Designing a minibinder against a Rhodocyclales glutamine amidotransferase domain

A tyrosine on the target's last helix lies against four side chains of the starting binder, a 71-residue miniprotein. The target is a glutamine amidotransferase domain-containing protein from Rhodocyclales, possibly just one domain of it. All structures and binding effects here are predictions and may be mistaken.

Target sequence: MGGPMSVNDDLPWIPPLLALIRQAVASDIPVIGHCLGGQLMSKALGGTVGANPVKEIGWGDVRITDADAARSWLGDTTQPMLAFHWHGETFTLPPGATRLLDSAFCVNQVYVLNDRHIGMQCHVEMTPELVASWCDNGADEIATSDSPGVQSPDAIQADLPARIARLHELADKIYSRWIQGLRK

Starting binder: NPGVRRIRIAVVNRPDPAVRELAKHLLRLVDELYPPDEEFEIDIVAIDIDPDAPEQVRVYRLTRDGLRRIQ

This is the structural model for those sequences.
């Protein structure tokens, strides 16, 4: 979710979390990051975080950028897929990562590293209740944004059951693939 | 340690109710993909996006027994 926080802020919990992520990846412990989490993963692993060209708030299509990675992580899927967005910053790909998905307003929506770790700028984890809550809590941010990537609260909440269903189709694929190593 | 558990780390910027929904989603998928006697641990690092929040980071551990706060 967007807001005043950046992974580049001088907050005491950021260095230990970056170290935890680095240690997990070095030990081949799978890591998944949502939005700020994807940015923390990128920064921990040698990437950078900075401003996205525009603020992106609301629903938006995501598209496959690497066929081999998509075969591994998404299997058989219909493009475009749908994701939920709420961010003003974005990440670069950490060294060695492959871009899995992009969108019209954000080149780096999802990356995978070592075919095991996955960092996402988008949100696949939303529920109808979370969407409503984020629209309530973020109303001022939406109202004060002058961005082609920002949707109104009414537009965000339109057709919500169908949009959530499409979102969860994507989430099921990503999460199912991410947890596959639990048996080993 | 028979059935050595593979630890996963999920980093999310969500409030507590959203962590519970993520945990439900992950548990459903684990139950679908793995035999019930296979153990797992998923640590979920939940971050409050308010930089002034008195408790910005919470850590949960998800197992088949449910979600437990560990930090």
């Amino acid at each position: 979710m967007g807001g005043p926080m950046s992974v580049n802020d001088d907050l005491p919990w950021i260095p230990p979390l970056l170290a935890l992520i680095r240690q997990a990846v070095a030990s081949d412990i799978p890591v998944i990051g949502h939005c700020l989490g994807g940015q923390l993963m990128s920064k921990a692993l040698g990437g950078t975080v900075g401003a996205n060209p525009v603020k992106e708030i609301g629903w938006g299509d995501v598209r496959i950028t690497d066929a081999d990675a998509a075969r591994s992580w998404l299997g058989d899927t219909t493009q475009p897929m749908l994701a939920f967005h709420w961010h003003g910053e974005t990440f670069t790909l950490p060294p060695g990562a492959t871009r899995l998905l992009d969108s019209a307003f954000c080149v780096n929506q999802v990356y995978v590293l070592n075919d095991r770790h996955i960092g996402m700028q988008c949100h696949v984890e939303m529920t109808p209740e979370l969407v409503a809550s984020w629209c309530d809590n973020g109303a001022d941010e939406i109202a004060t944004s002058d961005s082609p990537g920002v949707q109104s609260p009414d537009a965000i909440q339109a057709d919500l059951p169908a949009r959530i269903a499409r979102l969860h189709e994507l989430a099921d694929k990503i999460y199912s693939r991410w947890i596959q190593g639990l048996r080993k | 340690n028979p059935g050595v558990r593979r630890i996963r780390i999920a980093v999310v910027n969500r409030p507590d109710p959203a962590v519970r929904e993520l945990a439900k989603h992950l548990l459903r998928l684990v139950d679908e993909l793995y035999p019930p006697d296979e153990e797992f641990e998923i640590d979920i690092v939940a971050i409050d996006i308010d930089p002034d929040a008195p408790e910005q980071v919470r850590v949960y551990r998800l197992t088949r027994d449910g979600l437990r706060r560990i930090q």

The binder's first strand pairs with the target strand around I32 and H34, and its first helix runs along the target's D172, Y175 and I179. Each design is made from, and compared with, the best so far, called the working design. Below, replaced residues are the binder's, and the residues they touch are the target's.

The first design is I7->R + H25->R + Y34->L + I49->R. I7 touches I29, H25 hydrogen-bonds to D172 beside Y175, Y34 bonds to the backbone of I179 and Q180, and I49 meets M1. It outperforms the start in silico and becomes the working design. R25 forms a salt bridge with D172 and a hydrogen bond to H168 while still lying on Y175. L34 gives up the tyrosine's bonds but covers I179 and R183, R7 keeps I29, and R49 makes only glancing contacts. The new charge pair is a plausible contributor, though no replacement is tested alone.

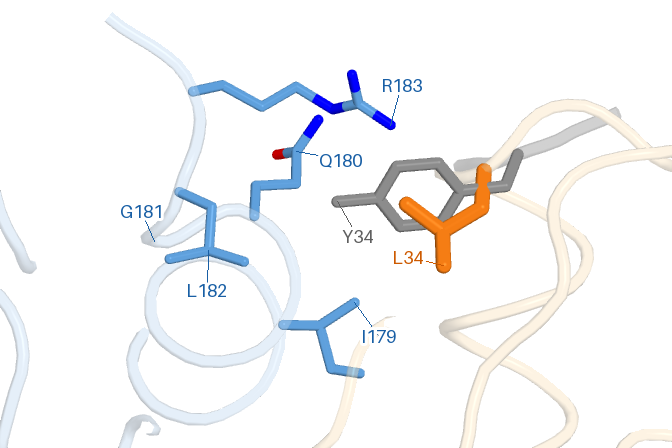
Y34->L near target I179, Q180 and R183, with the old side chain gray, the new one orange and target residues blue. In every panel, a dashed line is a polar contact in that particular model; the discussion ignores those that don't recur across predictions.

R14->H + R25->K + D50->Q + V57->L alters R14, which bonds to H123 and E125, and R25, the partner of D172. D50 grazes M5, and V57 rests on W13. The design scores level with the working design and is set aside. H14 hydrogen-bonds to E125, K25 keeps the D172 salt bridge, and L57 stays on W13, so similar chemistry seems to do the same jobs.

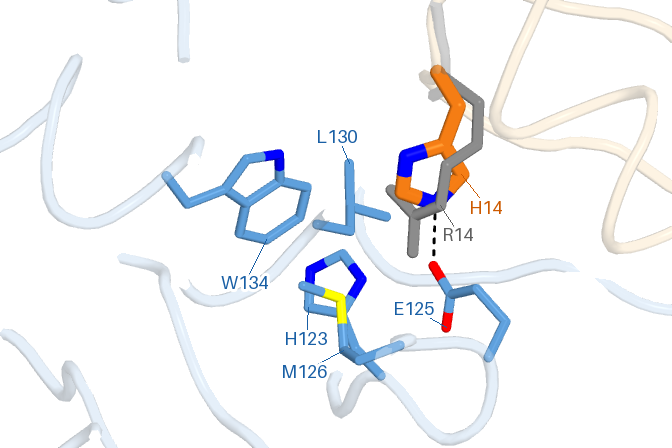
R14->H beside target H123, E125 and W134.

In R7->E + L22->F + L26->G + D48->N, the old R7 touches I29, both leucines lean on Y175, and D48 brushes M5. This design underperforms in silico. F22 keeps Y175 and adds H34, but E7 largely lets go of I29 and G26 leaves Y175. Glycine removes a nonpolar surface and tends to weaken helices, making it a likely cost.

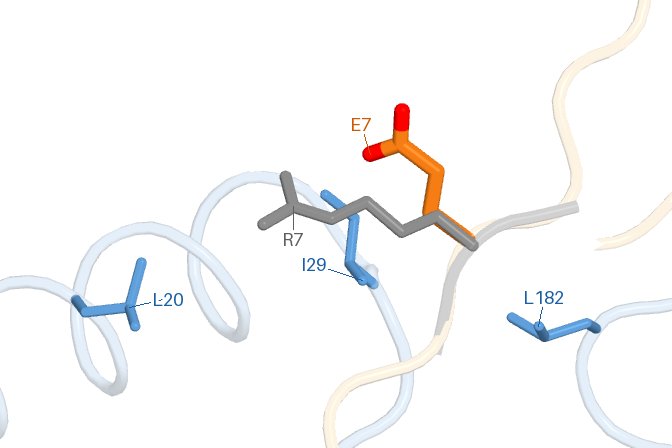
R7->E with target L20, I29 and L182.

Next comes A10->G + R25->L + L29->Q + E38->Q. A10 lies just within reach of I32 and W178, R25 pairs with D172, L29 covers D172, Y175 and I179, and E38 pairs with R183. The result scores below the working design. L25 still meets Y175, Q29 hydrogen-bonds to D172 but leaves I179, and Q38 bonds to the L182 backbone. Two salt bridges are gone, and neutral hydrogen bonds may not repay them.

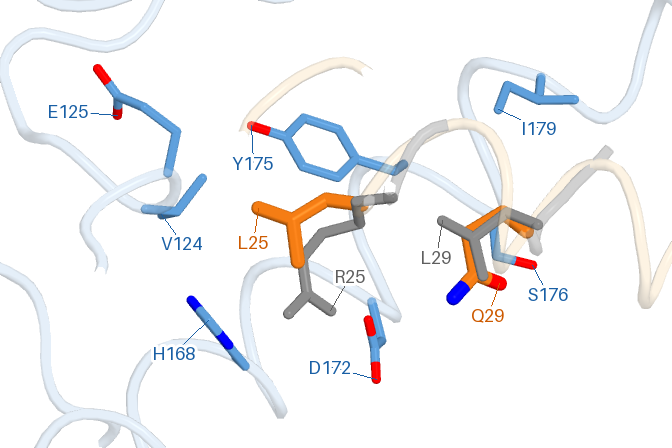
L29->Q and R25->L along target H168, D172, Y175 and I179.

V11->N + R28->P + Q56->L replaces a valine whose backbone pairs with I32 and H34, an arginine bridging to D172, and a glutamine bonded to W13. It underperforms the working design in silico. None of the new residues holds a steady target contact. Asparagine suits strands less well than valine, and proline disrupts helices, so both main binding elements may suffer.

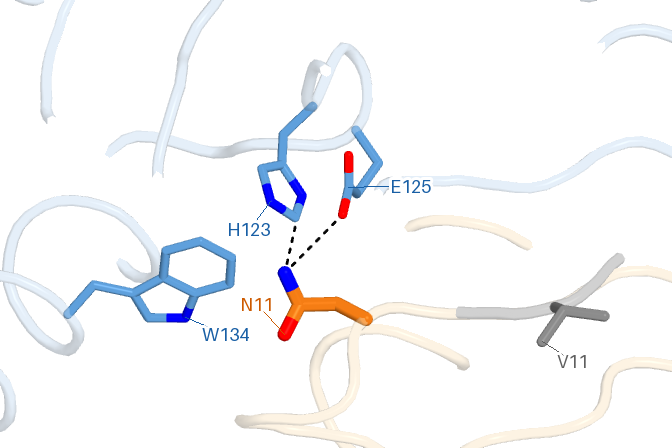
V11->N with target H123, E125 and W134, the old binder laid onto the new pose.

With V4->T + R7->G + R25->W + R49->E, the outgoing V4 has no lasting contact, R7 meets I29, R25 holds D172 and H168, and R49 skims the target's N-terminal loop. The design scores about even and is not kept. W25 spreads over H168, A171 and Y175 and hydrogen-bonds to D172, while E49 bonds to the G3 backbone. A large hydrogen-bond donor can apparently stand in for the charge at 25, and the side chain at 7 looks dispensable.

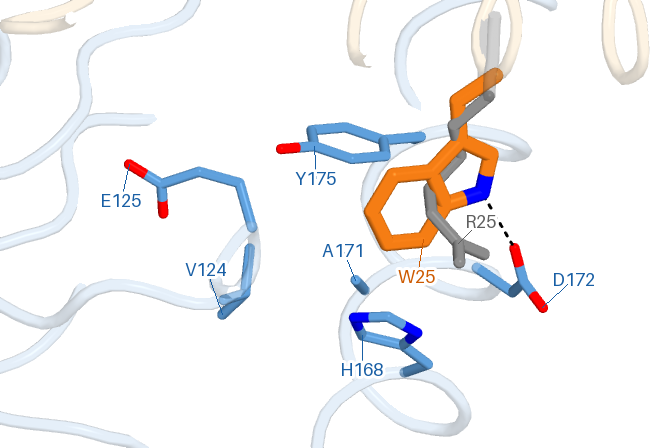
R25->W among target H168, A171, D172 and Y175.

I9->M + L26->H + I42->N changes three nonpolar residues: I9 sits on L20 and I29 and pairs its backbone with P30 and I32, L26 touches Y175, and I42 touches W178. It scores far below the working design. No reliable bound arrangement emerges, so there are no new contacts to interpret. Polar groups at 26 and 42 could upset the interface or the binder's own core.

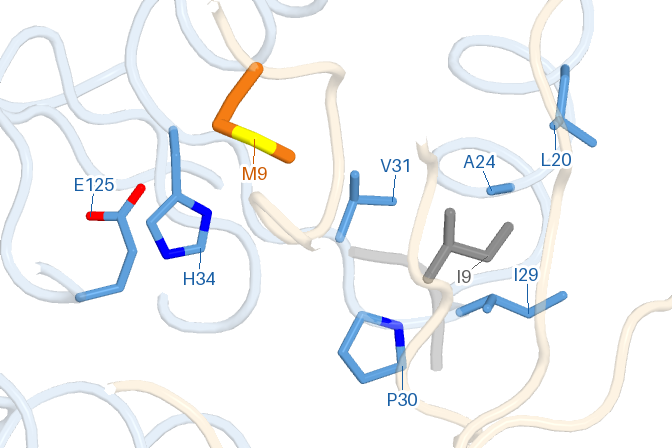
I9->M near target L20, I29 and V31, the variant laid onto the earlier design's pose.

In A18->E + L26->I + V45->P + V57->T, the original residues contact L130, Y175, L17 and W13, respectively. The design underperforms by a wide margin in silico. I26, P45 and T57 keep their partners, but E18 lands near the like charge of E125, and binder R14 loses its bonds to H123 and E125. Repulsion is one likely cause, and a proline within the binder's second strand is another.

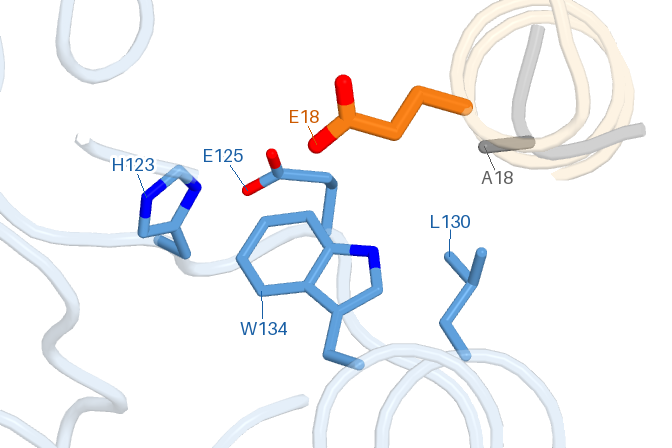
A18->E near target E125, L130 and W134.

L29->Y + R49->E + D50->S replaces the leucine over D172, Y175 and I179, plus two loop residues that only skim M5 and its surroundings. The score is essentially unchanged, and so is the working design. Y29 trades I179 for a hydrogen bond to D172, E49 again finds the G3 backbone, and S50 loses touch. The binder's loop seems to accept either charge at 49.

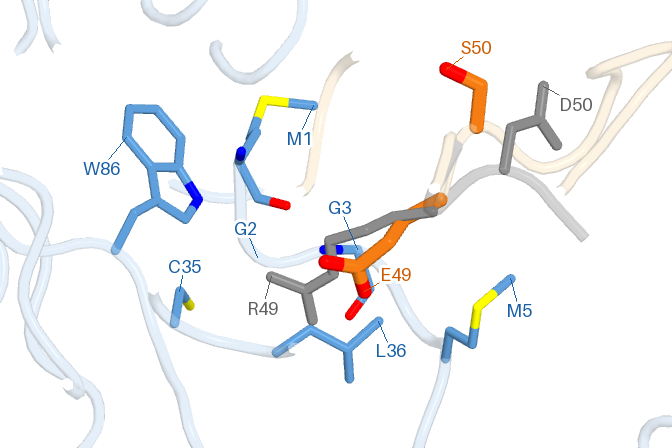
R49->E and D50->S beside target G3, M5 and L36.

The design R7->E + N13->K + A18->G + L29->F starts from contacts of R7 with I29, N13 with L36, A18 with L130, and L29 with the helix around Y175. It scores below the working design. F29 keeps the leucine's partners and adds S176, and E7 retains I29. However, K13 shifts to M1, G18 loses L130, and binder R8 and I9 shed contacts. Losses along the strand and at the start of the helix may outweigh the added aromatic surface.

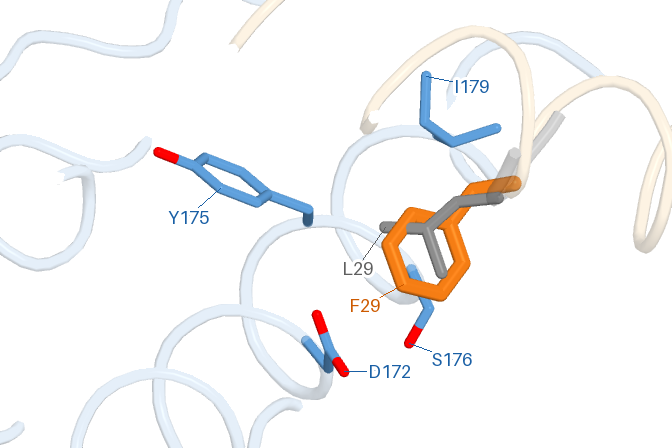
L29->F against target D172, Y175, S176 and I179.

R8->L + V11->Y + P35->W + I47->F takes out R8, which lies on P30 and bonds to the backbone of W178 and I179, and the strand-pairing V11. P35 grazes R183, and I47 touches W13 and L36. In silico, the design underperforms. The binder shifts: Y11 and F47 reach more target residues, but the backbone bonds at 11 vanish, as does the one from binder I9 to P30. L8 meets only I32. Extra bulk appears to come at the expense of strand pairing.

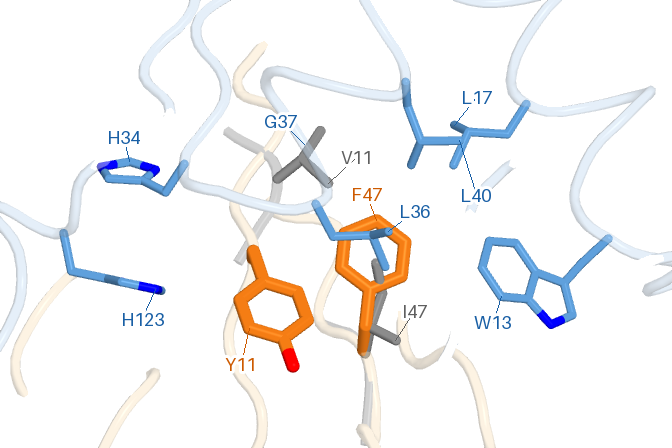
V11->Y and I47->F near target W13, H34 and L36, the old binder laid onto the new pose.

In R6->I + R7->M + L34->E + E38->W, R6 starts on L182, R7 on I29, L34 on I179 and R183, and E38 in a salt bridge with R183. This combination scores below the working design. I6 adds P30 and W178, M7 moves to L20, W38 covers L182, and E34 takes over the salt bridge. Binder residues 8 and 34 both lose I179, which may matter more than these gains.

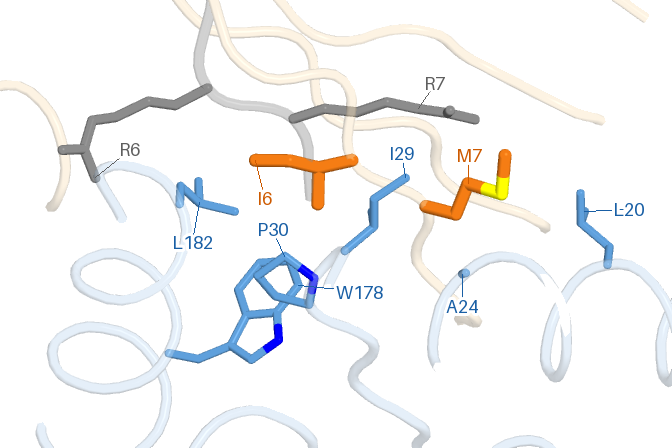
R6->I and R7->M near target L20, P30, W178 and L182, the old binder laid onto the new pose.

A10->G + V11->H + R14->L + L29->F alters A10, lightly touching I32 and W178, V11, paired with I32 and H34, R14, bonded to H123 and E125, and L29, on Y175. It underperforms in silico. The binder sits differently, with G10 and H11 out of steady contact and L14 only grazing L130, although F29 still covers Y175. Two adjacent replacements less suited to a strand probably loosen the pairing.

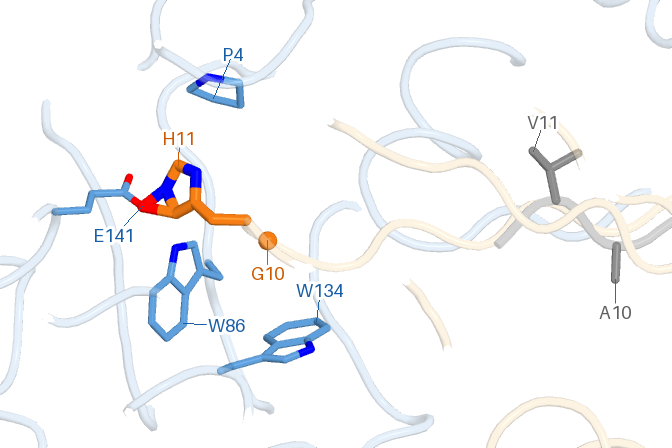
V11->H and A10->G with target P4, W86 and W134, the old binder laid onto the new pose.

For I9->L + E21->F + L29->I + I47->V, the prior contacts are I9 with L20 and I29, E21 with T127, L29 with Y175 and I179, and I47 with W13 and L36. The design ties with the working design, which stays. L9 preserves both backbone bonds, F21 extends to E125 and H168, and the new residues at 29 and 47 keep their main partners. Modest aliphatic swaps seem tolerated while the strand stays paired.

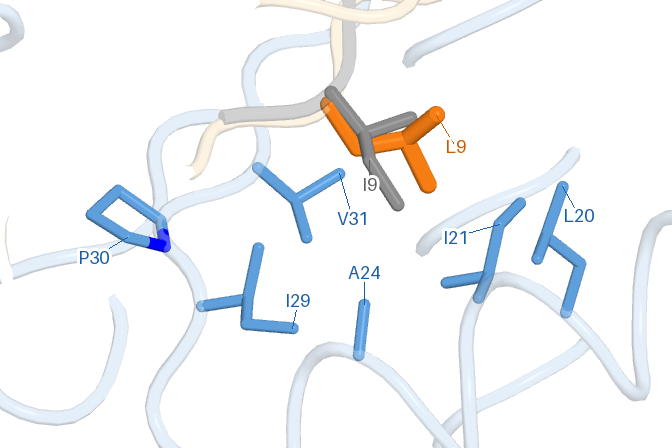
I9->L among target L20, I21 and V31.

I9->L + N13->R + L26->T + V30->I repeats the change at the strand-pairing I9, alongside N13 on L36, L26 on Y175 and V30 on I179. It scores below the working design. Here L9 loses its backbone bonds and touches only I32, R13 turns to W134, T26 leaves Y175 for I179, and I30 stays on I179. Since L9 pairs normally in the previous design, its companions are the likelier cause, perhaps the small polar T26.

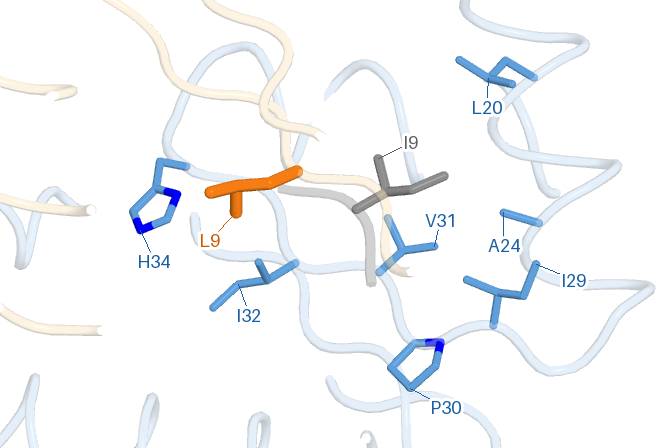
I9->L near target L20, P30 and I32.

R6->Y + R8->Y + Q56->P replaces R6 on L182, R8 on P30, W178 and I179, and Q56, hydrogen-bonded to W13. It outperforms the working design in silico and takes its place. Y6 stays on L182, while Y8 covers P30, W178, I179 and L182 and keeps a bond to the I179 backbone. P56 rests against W13. Rings plausibly suit these nonpolar surfaces, though credit cannot be divided among the three. The gain comes despite binder R14 losing its bonds to H123 and E125.

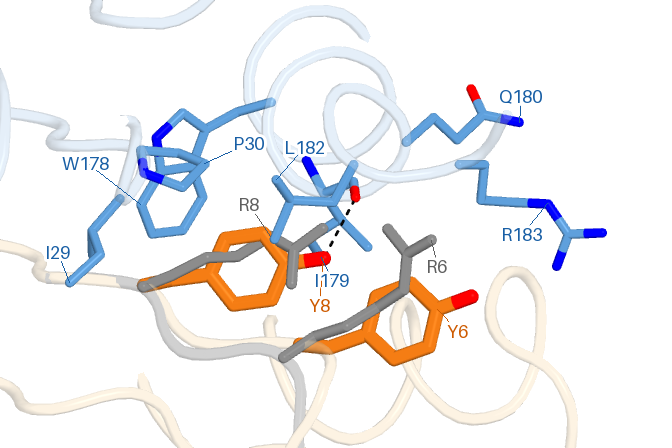
R8->Y and R6->Y beside target P30, W178, I179 and L182.

R5->Q + V11->Q + L26->Y changes R5, which grazes L182, V11, paired with I32 and H34, and L26, on Y175. The design scores far below the new working design. Q5 reaches I29 and Y26 keeps Y175, but Q11 retains backbone pairing only with H34, and binder Y8 loses I179. Larger side chains at 11 and 26 may push the strand out of its seat.

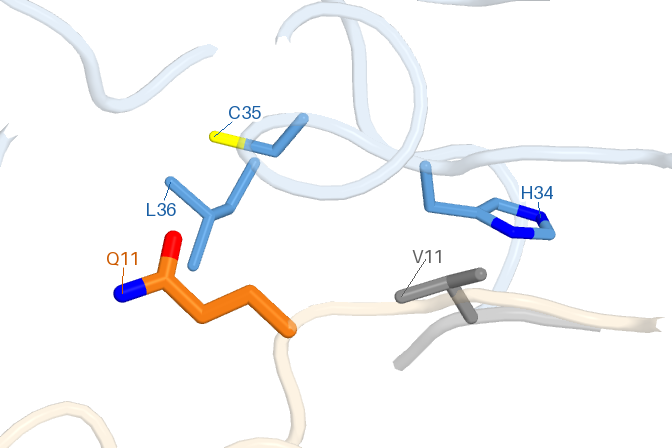
V11->Q by target H34, C35 and L36, the old binder laid onto the new pose.

The best design overall is the one made by R6->Y + R8->Y + Q56->P, which also carries I7->R + H25->R + Y34->L + I49->R. It scores above the start, and its interface is predicted with confidence.

Final binder: NPGVRYRYIAVVNRPDPAVRELAKRLLRLVDELLPPDEEFEIDIVAIDRDPDAPEPVRVYRLTRDGLRRIQ

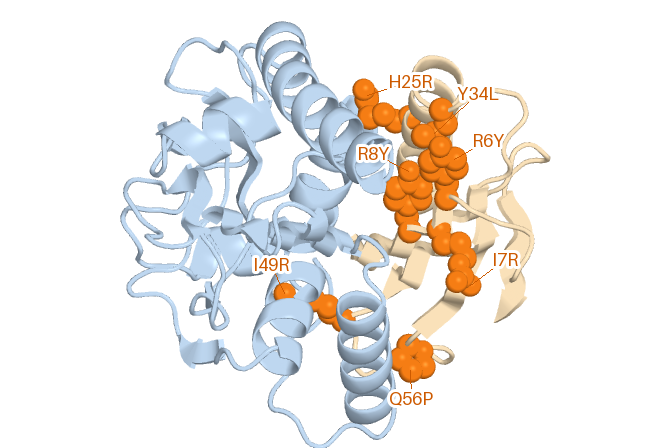
The final complex, target pale blue and binder pale orange, with side chains that differ from the start as orange spheres.

The predictions favor a binder that pairs its strand with target P30, I32 and H34, using isoleucine or leucine at binder position 9 and valine at 11. They favor tyrosines at 6 and 8 over the target's W178 to L182 patch, and nonpolar residues at 47, 56 and 57 around W13. Along target Y175 and I179, they favor leucines at 22, 26, 29 and 34, with a donor to D172 at 25, preferably arginine, though lysine and tryptophan hold level. Position 49 appears permissive.

Every design that replaces binder V11 or L26 scores lower, always with other replacements present, so both are best left alone. The predictions also argue against an acid at 18 near target E125, glycine or proline within the binder's contacting helix and strands, and added contacts that cost strand pairing or the hold on I179.